The target is CopZ, a small copper chaperone from Bacillales, which carries copper(I) using a pair of cysteines. The sequence here may be only one domain of it. The binder is a nanobody, a single antibody domain that mostly grips through three loops: CDR1, CDR2 and CDR3. Everything below, structures and outcomes alike, is computed by a structure prediction model, and no experiment has checked it.

Target sequence: MQNITLKVEGMSCNHCVNAVEGAVGKLGASAKVNLAGKSVAVEYDETKVSAAAIKEAIEDQGYDVVGE

Starting binder, the first current lead: QVQLVESGGGLVQAGDSLRLACAASGITDGFLIMGWFRQAPGKEREYIARIGAKHGFAYYADSVKGRYTISRDNAKNTAYLQMNSLKPEDTANYYCAAQRRGFDLEPEEYYDYWGQGTQVTVSS

Predicted structure:
Amino acid sequence: MQNITLKVEGMSCNHCVNAVEGAVGKLGASAKVNLAGKSVAVEYDETKVSAAAIKEAIEDQGYDVVGE
Amino acid sequence: QVQLVESGGGLVQAGDSLRLACAASGITDGFLIMGWFRQAPGKEREYIARIGAKHGFAYYADSVKGRYTISRDNAKNTAYLQMNSLKPEDTANYYCAAQRRGFDLEPEEYYDYWGQGTQVTVSS
Repeated sequence: MQNITLKVEGMSCNHCVNAVEGAVGKLGASAKVNLAGKSVAVEYDETKVSAAAIKEAIEDQGYDVVGE
Repeated sequence: QVQLVESGGGLVQAGDSLRLACAASGITDGFLIMGWFRQAPGKEREYIARIGAKHGFAYYADSVKGRYTISRDNAKNTAYLQMNSLKPEDTANYYCAAQRRGFDLEPEEYYDYWGQGTQVTVSS
């Protein structure tokens, strides 16, 4: 299990939280969005899911992953 | 102005496959999140599938999981819905929808753009 916190731009409301947490959840990982901090904390099994896939899943929701 | 045009509907037999296409035009920047809904006679419109804007992660409603595949061709701004092992209960008007930023998957009020629909009829 690994923990990362991603910096994500463009998240502005509770509905984007559901999209981001849902998208990461569909990969088998767990995400918690902090809207005020513009961040997403992710816990994942690195033998099953890559950090790159998690970043791409968030980007596919129209938000920008700008750092770690 | 973004427009979505569905194609590929028709009459098929149970067990057949069909591929729907949704061509998007008028996009000025980026890629849209694209999805498919369907409405059977006498029922509310139902979420089926969604594909992410850039990298193409696919999401499916449980009712179609394992039988349908959503894909996209970003060069053509087109999303596809491959429907396999069709059943009479898959008979519906199929709508393409799109959103610029991701919200909840299923509520139709979060999709900004809609096509006119394409009819799929599956006879037994």

Numbering simply counts along each chain, so it won't match the usual antibody schemes.

The site is mostly helical. One helical stretch of the target offers H15, C16, N18, A19, A23, K26 and L27, and another offers E56, A57, E59, D60 and Q61. The loop residues G10, G62 and Y63 and the strand residues E9 and D64 sit nearby. So the surface mixes small greasy patches, a cluster of acids and a histidine beside the copper-binding cysteines.

In the starting model, the binder's CDR2 covers the E56 to Q61 stretch. F57 nestles among L27, A53, E56, A57 and D60, while several CDR2 backbone groups hydrogen-bond to D60. CDR3 reaches Q61, G62 and Y63 through R101 and G102, and the H15 end through F103, D104 and Y110.

## G52L with Y110A

The G52L, Y110A variant is thought to leave this binder far less able to bind the target, so the current lead stays as it is. G52 is in CDR2, where it only just meets the target's D60. Y110 is in CDR3, hydrogen-bonding to H15 and stacking against it. The variant's placement on the target is uncertain, so its new contacts can't be read. Alanine has no ring to cover H15, and leucine adds bulk where glycine had none; either could plausibly hurt, and this pair can't say which does.

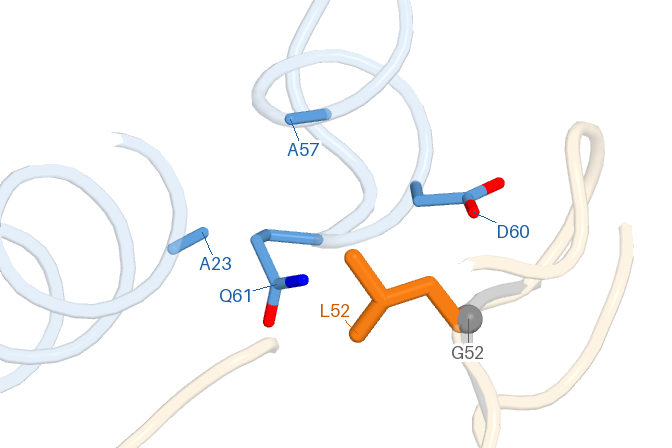
Close-up of G52L laid onto the earlier design's pose, with the old side chain in gray, the new one in orange and the target's A23, A57, D60 and Q61 in blue. Only one of the repeated predictions is pictured each time, with dashes for its possible hydrogen bonds; some don't hold up in repeat predictions, and the text doesn't count them.

## H55N

Here H55N is examined. Binding to the target is predicted to be diminished by it, and the current lead is kept. H55 sits in CDR2, where it touches the target's E56 and D60, hydrogen-bonds to E59 and also bonds to D60 through its backbone. The model doesn't settle on a reliable position for N55. Asparagine is polar too, but smaller, so it may simply cover less of this acidic patch.

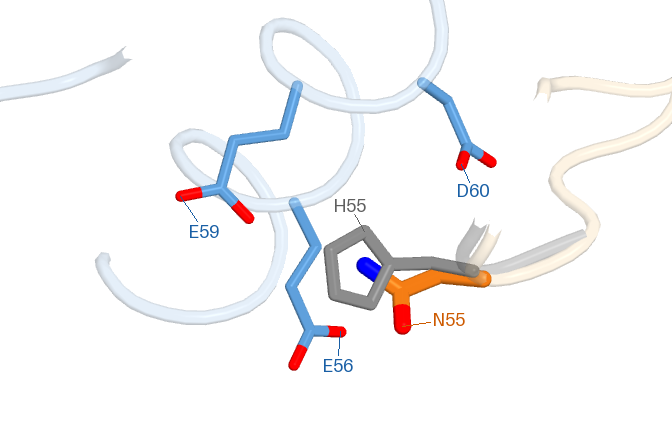
Close-up of H55N laid onto the earlier design's pose, with the target's E56, E59 and D60.

## F103V

Introducing F103V into the binder is predicted to keep its affinity for the target about the same. It isn't carried forward. F103, in CDR3, rests against the target's C13 and H15; V103 still rests against H15 but loses C13. Valine is smaller yet still greasy, which may be enough to hold this spot.

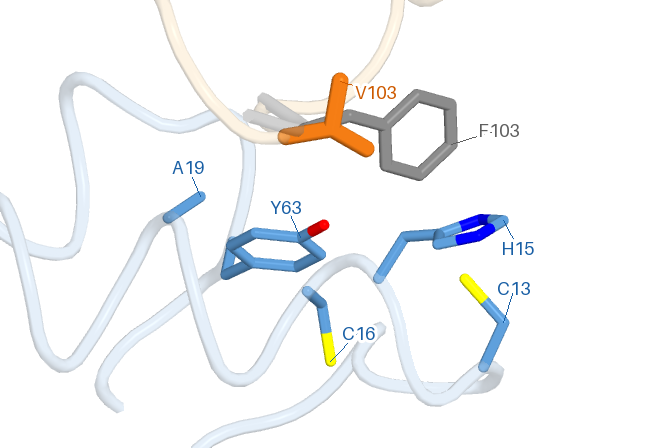
Close-up of F103V beside the target's C13, H15, C16, A19 and Y63.

## F57V with G102E

For F57V with G102E, the interface with the target is likely worse than that of the current lead, which therefore stays. F57 is the large aromatic of CDR2, set among L27, A53, E56, A57 and D60. G102, in CDR3, pairs backbone to backbone with the target's Q61 and also uses its backbone to bond to Y63. Neither new residue is placed with confidence. Valine offers less greasy surface than phenylalanine, and glutamate puts a charged side chain where there was none, but the two effects can't be separated here.

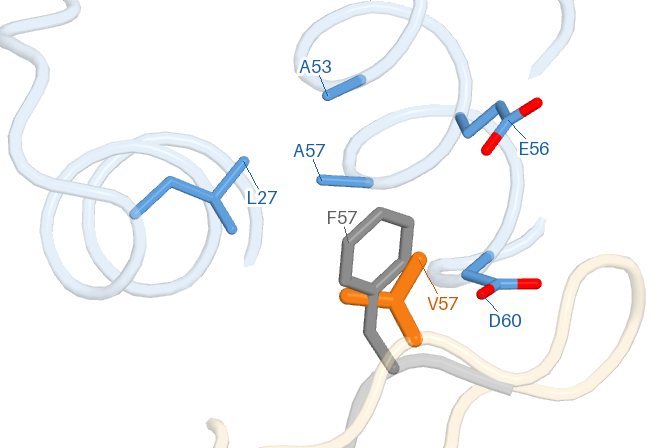
Close-up of F57V with the target's L27, A53, E56, A57 and D60.

## Y59S with Y110F

In the presence of Y59S and Y110F, binding to the target appears unaffected in the model, give or take. The current lead doesn't change. Y59, in CDR2, lies against the target's A23 and K26 and hydrogen-bonds to Q61; S59 keeps only a marginal contact with K26. At the CDR3 position, F110 loses the hydrogen bond to H15 but still stacks on it. Nearby, F57 lets go of L27. The retained ring at 110 may help explain why so little changes, though the pairing could also hide two opposing effects.

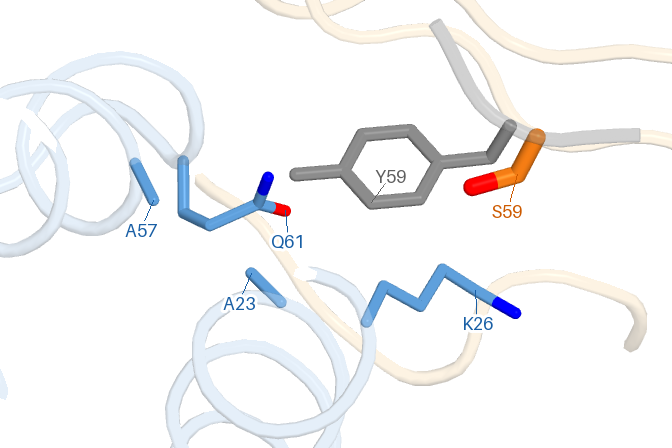
Close-up of Y59S with the target's A23, K26, A57 and Q61.

## R50P

As a variant of the current lead, R50P is a weaker binder of the target, by prediction, and is dropped. R50 is in CDR2 and hydrogen-bonds to the target's Q61. P50 comes without a trustworthy pose. Proline's side chain can't hydrogen-bond, and its ring stiffens the backbone, so the loss of that bond, a disturbed loop or both could be to blame.

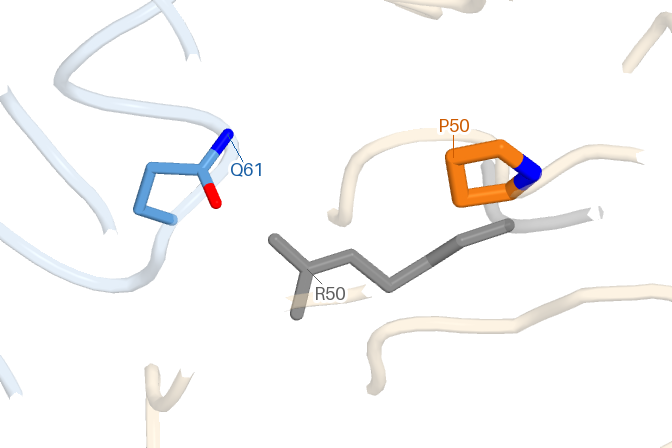
Close-up of R50P with the target's Q61.

## G52Y

The G52Y variant is thought to leave this binder far less able to bind the target, and the current lead remains in place. This is the CDR2 glycine again, in slight contact with D60, now changed on its own. The model can't position Y52 confidently. Tyrosine is much larger than glycine, so the likeliest reading is that there's little room for it here.

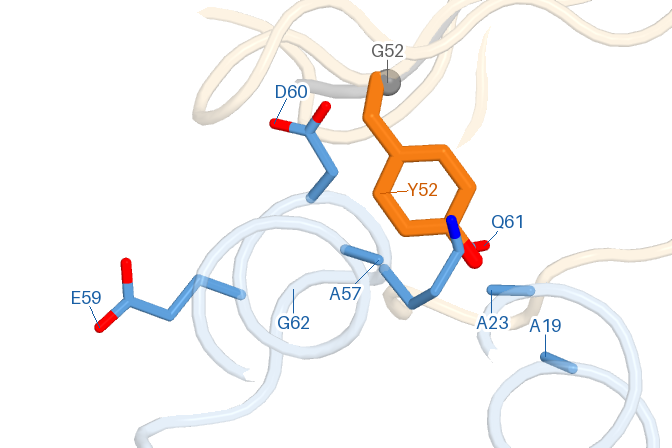
Close-up of G52Y laid onto the earlier design's pose, with the target's A19, A23, A57, E59, D60, Q61 and G62.

## G52R with Y59L

Here G52R and Y59L are examined together. Binding to the target is predicted to be strongly diminished by them, so neither is adopted. Both lie in CDR2: G52 beside D60, and Y59 against A23 and K26 with its hydrogen bond to Q61. No dependable contacts can be read for either R52 or L59. Arginine's positive charge might look attractive next to the target's acids, but it is also a long side chain in place of none. Leucine can't make tyrosine's hydrogen bond, and its share of the loss is unknown.

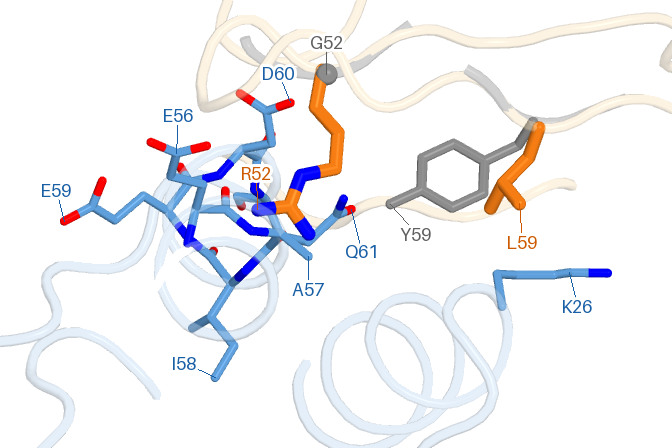
Close-up of G52R and Y59L laid onto the earlier design's pose, with the target's K26, E56, A57, I58, E59, D60 and Q61.

## R101P

Introducing R101P into the binder lowers its predicted affinity for the target, and the current lead holds. R101, in CDR3, hydrogen-bonds through its side chain to the backbone of the target's G62 and lies against Y63. P101 has no clear placement. Proline has neither the charge nor the hydrogen-bonding side chain of arginine, so it probably can't replace that anchor.

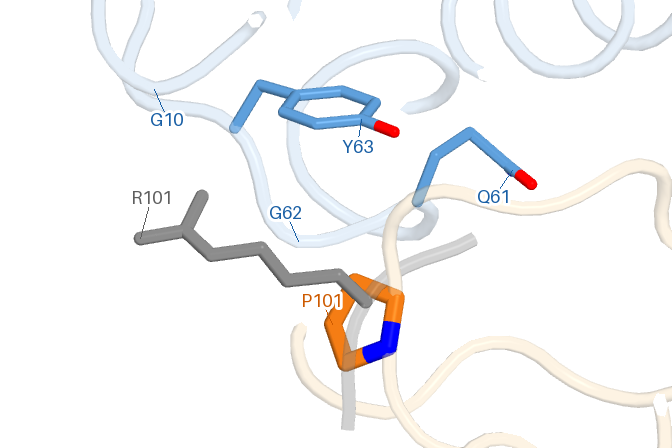
Close-up of R101P with the target's G10, Q61, G62 and Y63.

## Y59F with Y110H

For Y59F with Y110H, the interface with the target is likely about equal to that of the current lead, which is retained. F59 still lies against A23 and K26 but gives up the hydrogen bond to Q61. H110 still stacks on H15, without the hydrogen bond tyrosine made. Both replacements are aromatic, which probably preserves most of the surface contact.

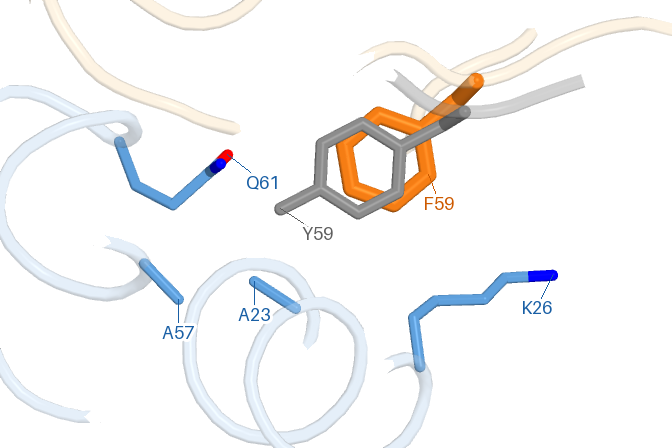
Close-up of Y59F with the target's A23, K26, A57 and Q61.

## G52D

In the presence of G52D, binding to the target appears greatly diminished in the model, and the mutation is discarded. The CDR2 glycine beside D60 now becomes a small acid, whose pose is unresolved. Like charges near D60 could add to the trouble, but uncharged tyrosine does badly here as well, so the simpler inference is that this position doesn't accept a side chain.

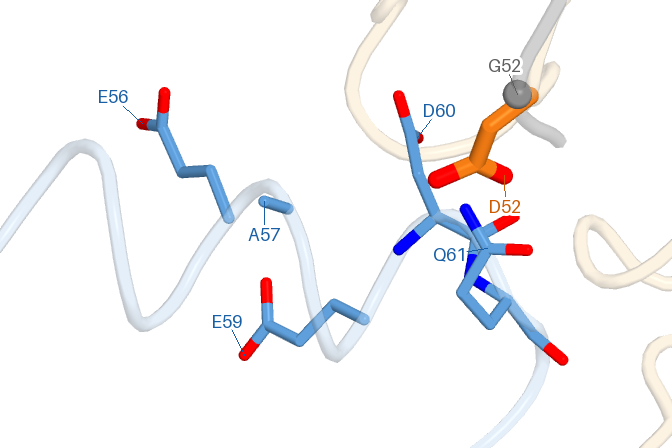
Close-up of G52D laid onto the earlier design's pose, with the target's E56, A57, E59, D60 and Q61.

## G102K

As a variant of the current lead, G102K is a weaker binder of the target, by prediction, and the lead carries on unchanged. G102 is the CDR3 glycine whose backbone bonds with Q61 and Y63. K102 isn't confidently placed. Lysine's long side chain may get in the way where the two backbones run close together.

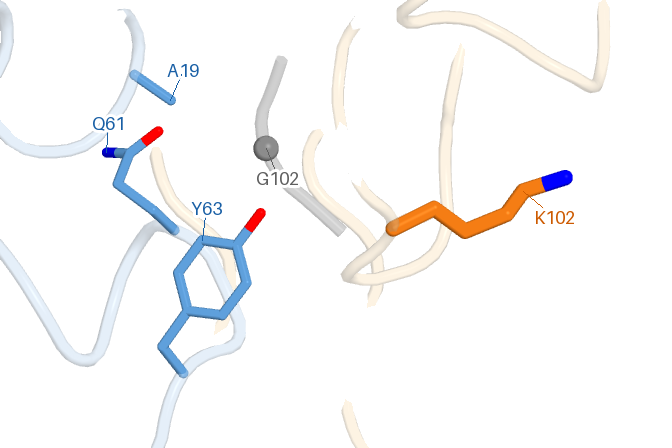
Close-up of G102K laid onto the earlier design's pose, with the target's A19, Q61 and Y63.

## G56H with Q99M

The G56H, Q99M variant is thought to leave this binder better able to bind the target, and both mutations are carried into the new current lead. G56, in CDR2, bonds to D60 through its backbone, and H56 does the same. Residue 99, at the CDR3 end, has no steady contact with the target before or after. The one gain is elsewhere: F103 now also touches C16. That hardly explains the improvement, and nothing here shows which mutation matters.

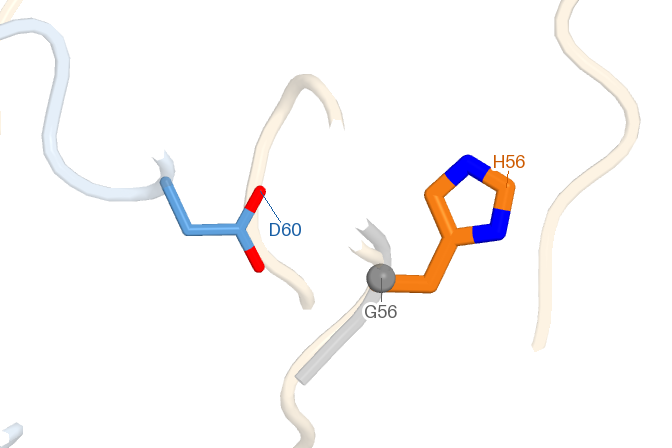
Close-up of G56H with the target's D60.

## G102D

Here G102D is examined on the new lead. Binding to the target is predicted to be diminished by it, so the lead is kept. The glycine's backbone bonds to Q61 and Y63 are again at stake, and D102 has no reliable pose. Lysine and aspartate carry opposite charges and both do worse, which points to the added side chain itself rather than its charge.

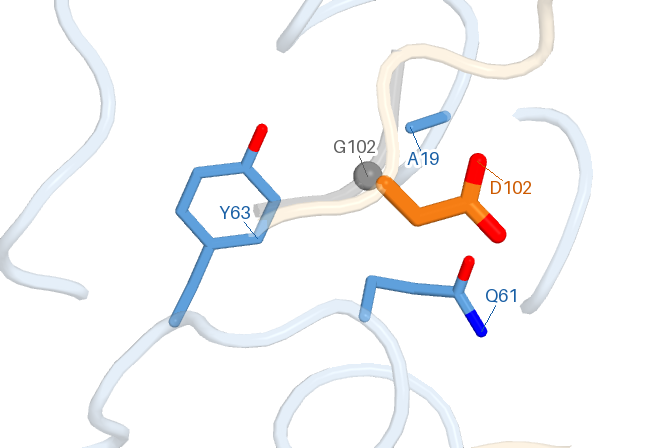
Close-up of G102D with the target's A19, Q61 and Y63.

## H56L

Introducing H56L into the binder raises its predicted affinity for the target, and L56 joins the current lead. H56 touches the target only through its backbone bond to D60. L56 keeps that bond and adds side-chain contact with E56, A57 and D60. Around it, A53 closes on D60 and K54 on E56 and E59, while H55 gives up its side-chain contacts with E56, E59 and D60. Leucine's greasy surface probably suits the patch around A57.

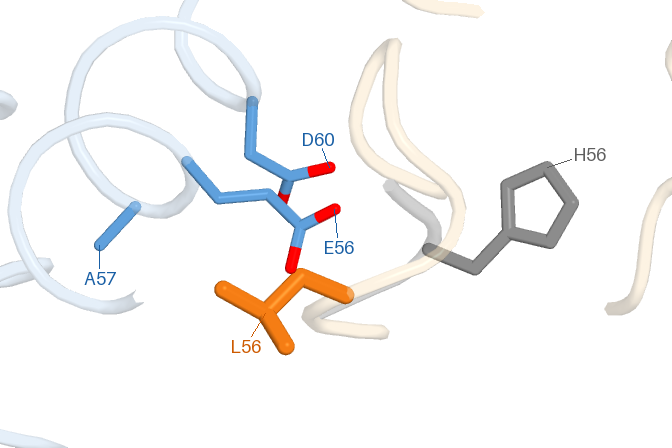
Close-up of H56L with the target's E56, A57 and D60.

## F103L

For F103L, the interface with the target is likely better than that of the current lead, and this mutation is carried forward too. F103, in CDR3, touches C13, H15 and C16; L103 keeps H15 and C16. Its neighbors shift: R101 gains a hydrogen bond to the backbone of E9, and Y110 gains both a hydrogen bond and stacking with H15, while D104 loses its contacts with H15 and its packing against N18. Leucine is smaller than phenylalanine but still greasy, which may let those neighbors settle better.

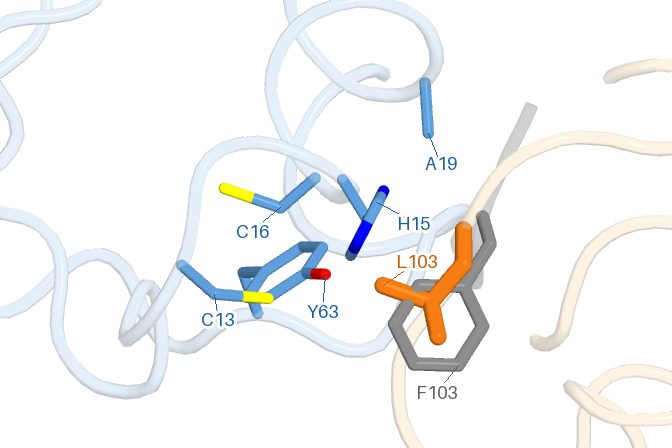
Close-up of F103L with the target's C13, H15, C16, A19 and Y63.

## L103M

In the presence of L103M, binding to the target appears essentially unaffected in the model, and L103 stays in the lead. M103 still touches H15 but not C16, and R101 loses its bond to the backbone of E9. Methionine is greasy and similar in size to leucine, which probably explains the small effect.

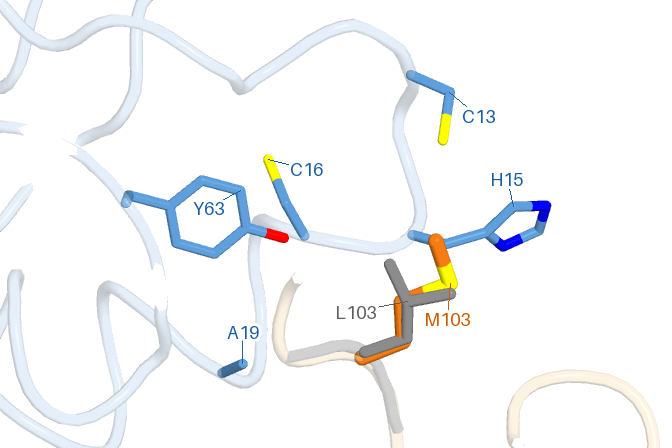
Close-up of L103M with the target's C13, H15, C16, A19 and Y63.

## Y110G

As a variant of the current lead, Y110G is a weaker binder of the target, by prediction, and isn't kept. Y110 hydrogen-bonds to H15 and stacks on it; G110 has no lasting contact with the target at all, and R101 also loses its bond to E9. Glycine has no ring to offer H15, the likeliest reason for the drop.

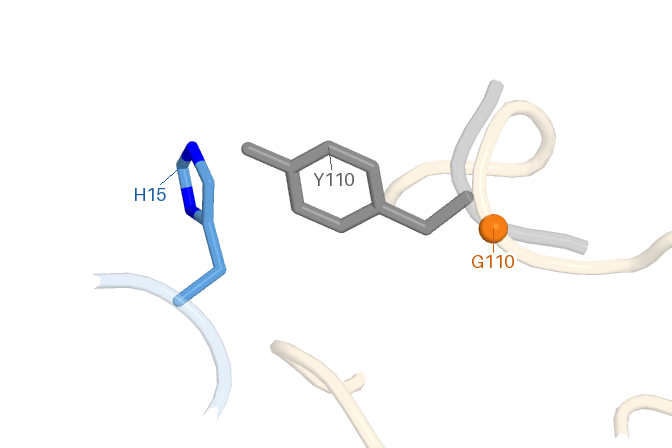
Close-up of Y110G with the target's H15.

## The best design and what this target wants

The overall best is the lead carrying G56H then H56L, Q99M and F103L, which amounts to G56L, Q99M and F103L against the start. It is predicted to be a far stronger binder than the starting design, with a confidently modelled interface.

Final sequence: QVQLVESGGGLVQAGDSLRLACAASGITDGFLIMGWFRQAPGKEREYIARIGAKHLFAYYADSVKGRYTISRDNAKNTAYLQMNSLKPEDTANYYCAAMRRGLDLEPEEYYDYWGQGTQVTVSS

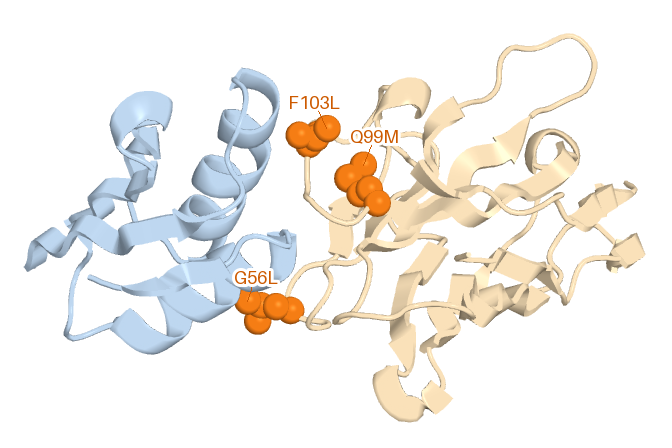
The whole final complex, with the target in pale blue, the binder in pale orange and the side chains that differ from the start as orange spheres.

For CDR2, the predictions favor leaving G52 as glycine: every variant with a side chain there does far worse, including tyrosine and aspartate on their own. Position 56 favors a greasy leucine, which reaches E56, A57 and D60 while its backbone holds D60. K54 suits the acids, forming a modelled salt bridge with E59. F57 fills the pocket around A23, K26, L27 and A57; it's sensible to keep it, though its only replacement came paired with a harmful position. Position 59 seems forgiving of serine and phenylalanine, but only in paired tests. Asparagine at 55 and proline at 50 are best avoided, even though the final model no longer relies on the side-chain contacts those residues made at the start.

For CDR3, keep G102 as glycine, since acidic and basic side chains alike do worse there. Keep R101 long and positive: it bonds to the backbones of E9 and G62, touches Y63 and forms a salt bridge with D64, and proline does worse. Position 103 wants a moderately sized greasy side chain against H15 and C16, with leucine the best seen and some tolerance around it. Position 110 wants an aromatic ring over H15: phenylalanine and histidine hold up in paired tests, while glycine does not. Q99M came along with a gain, but its own contribution remains unknown.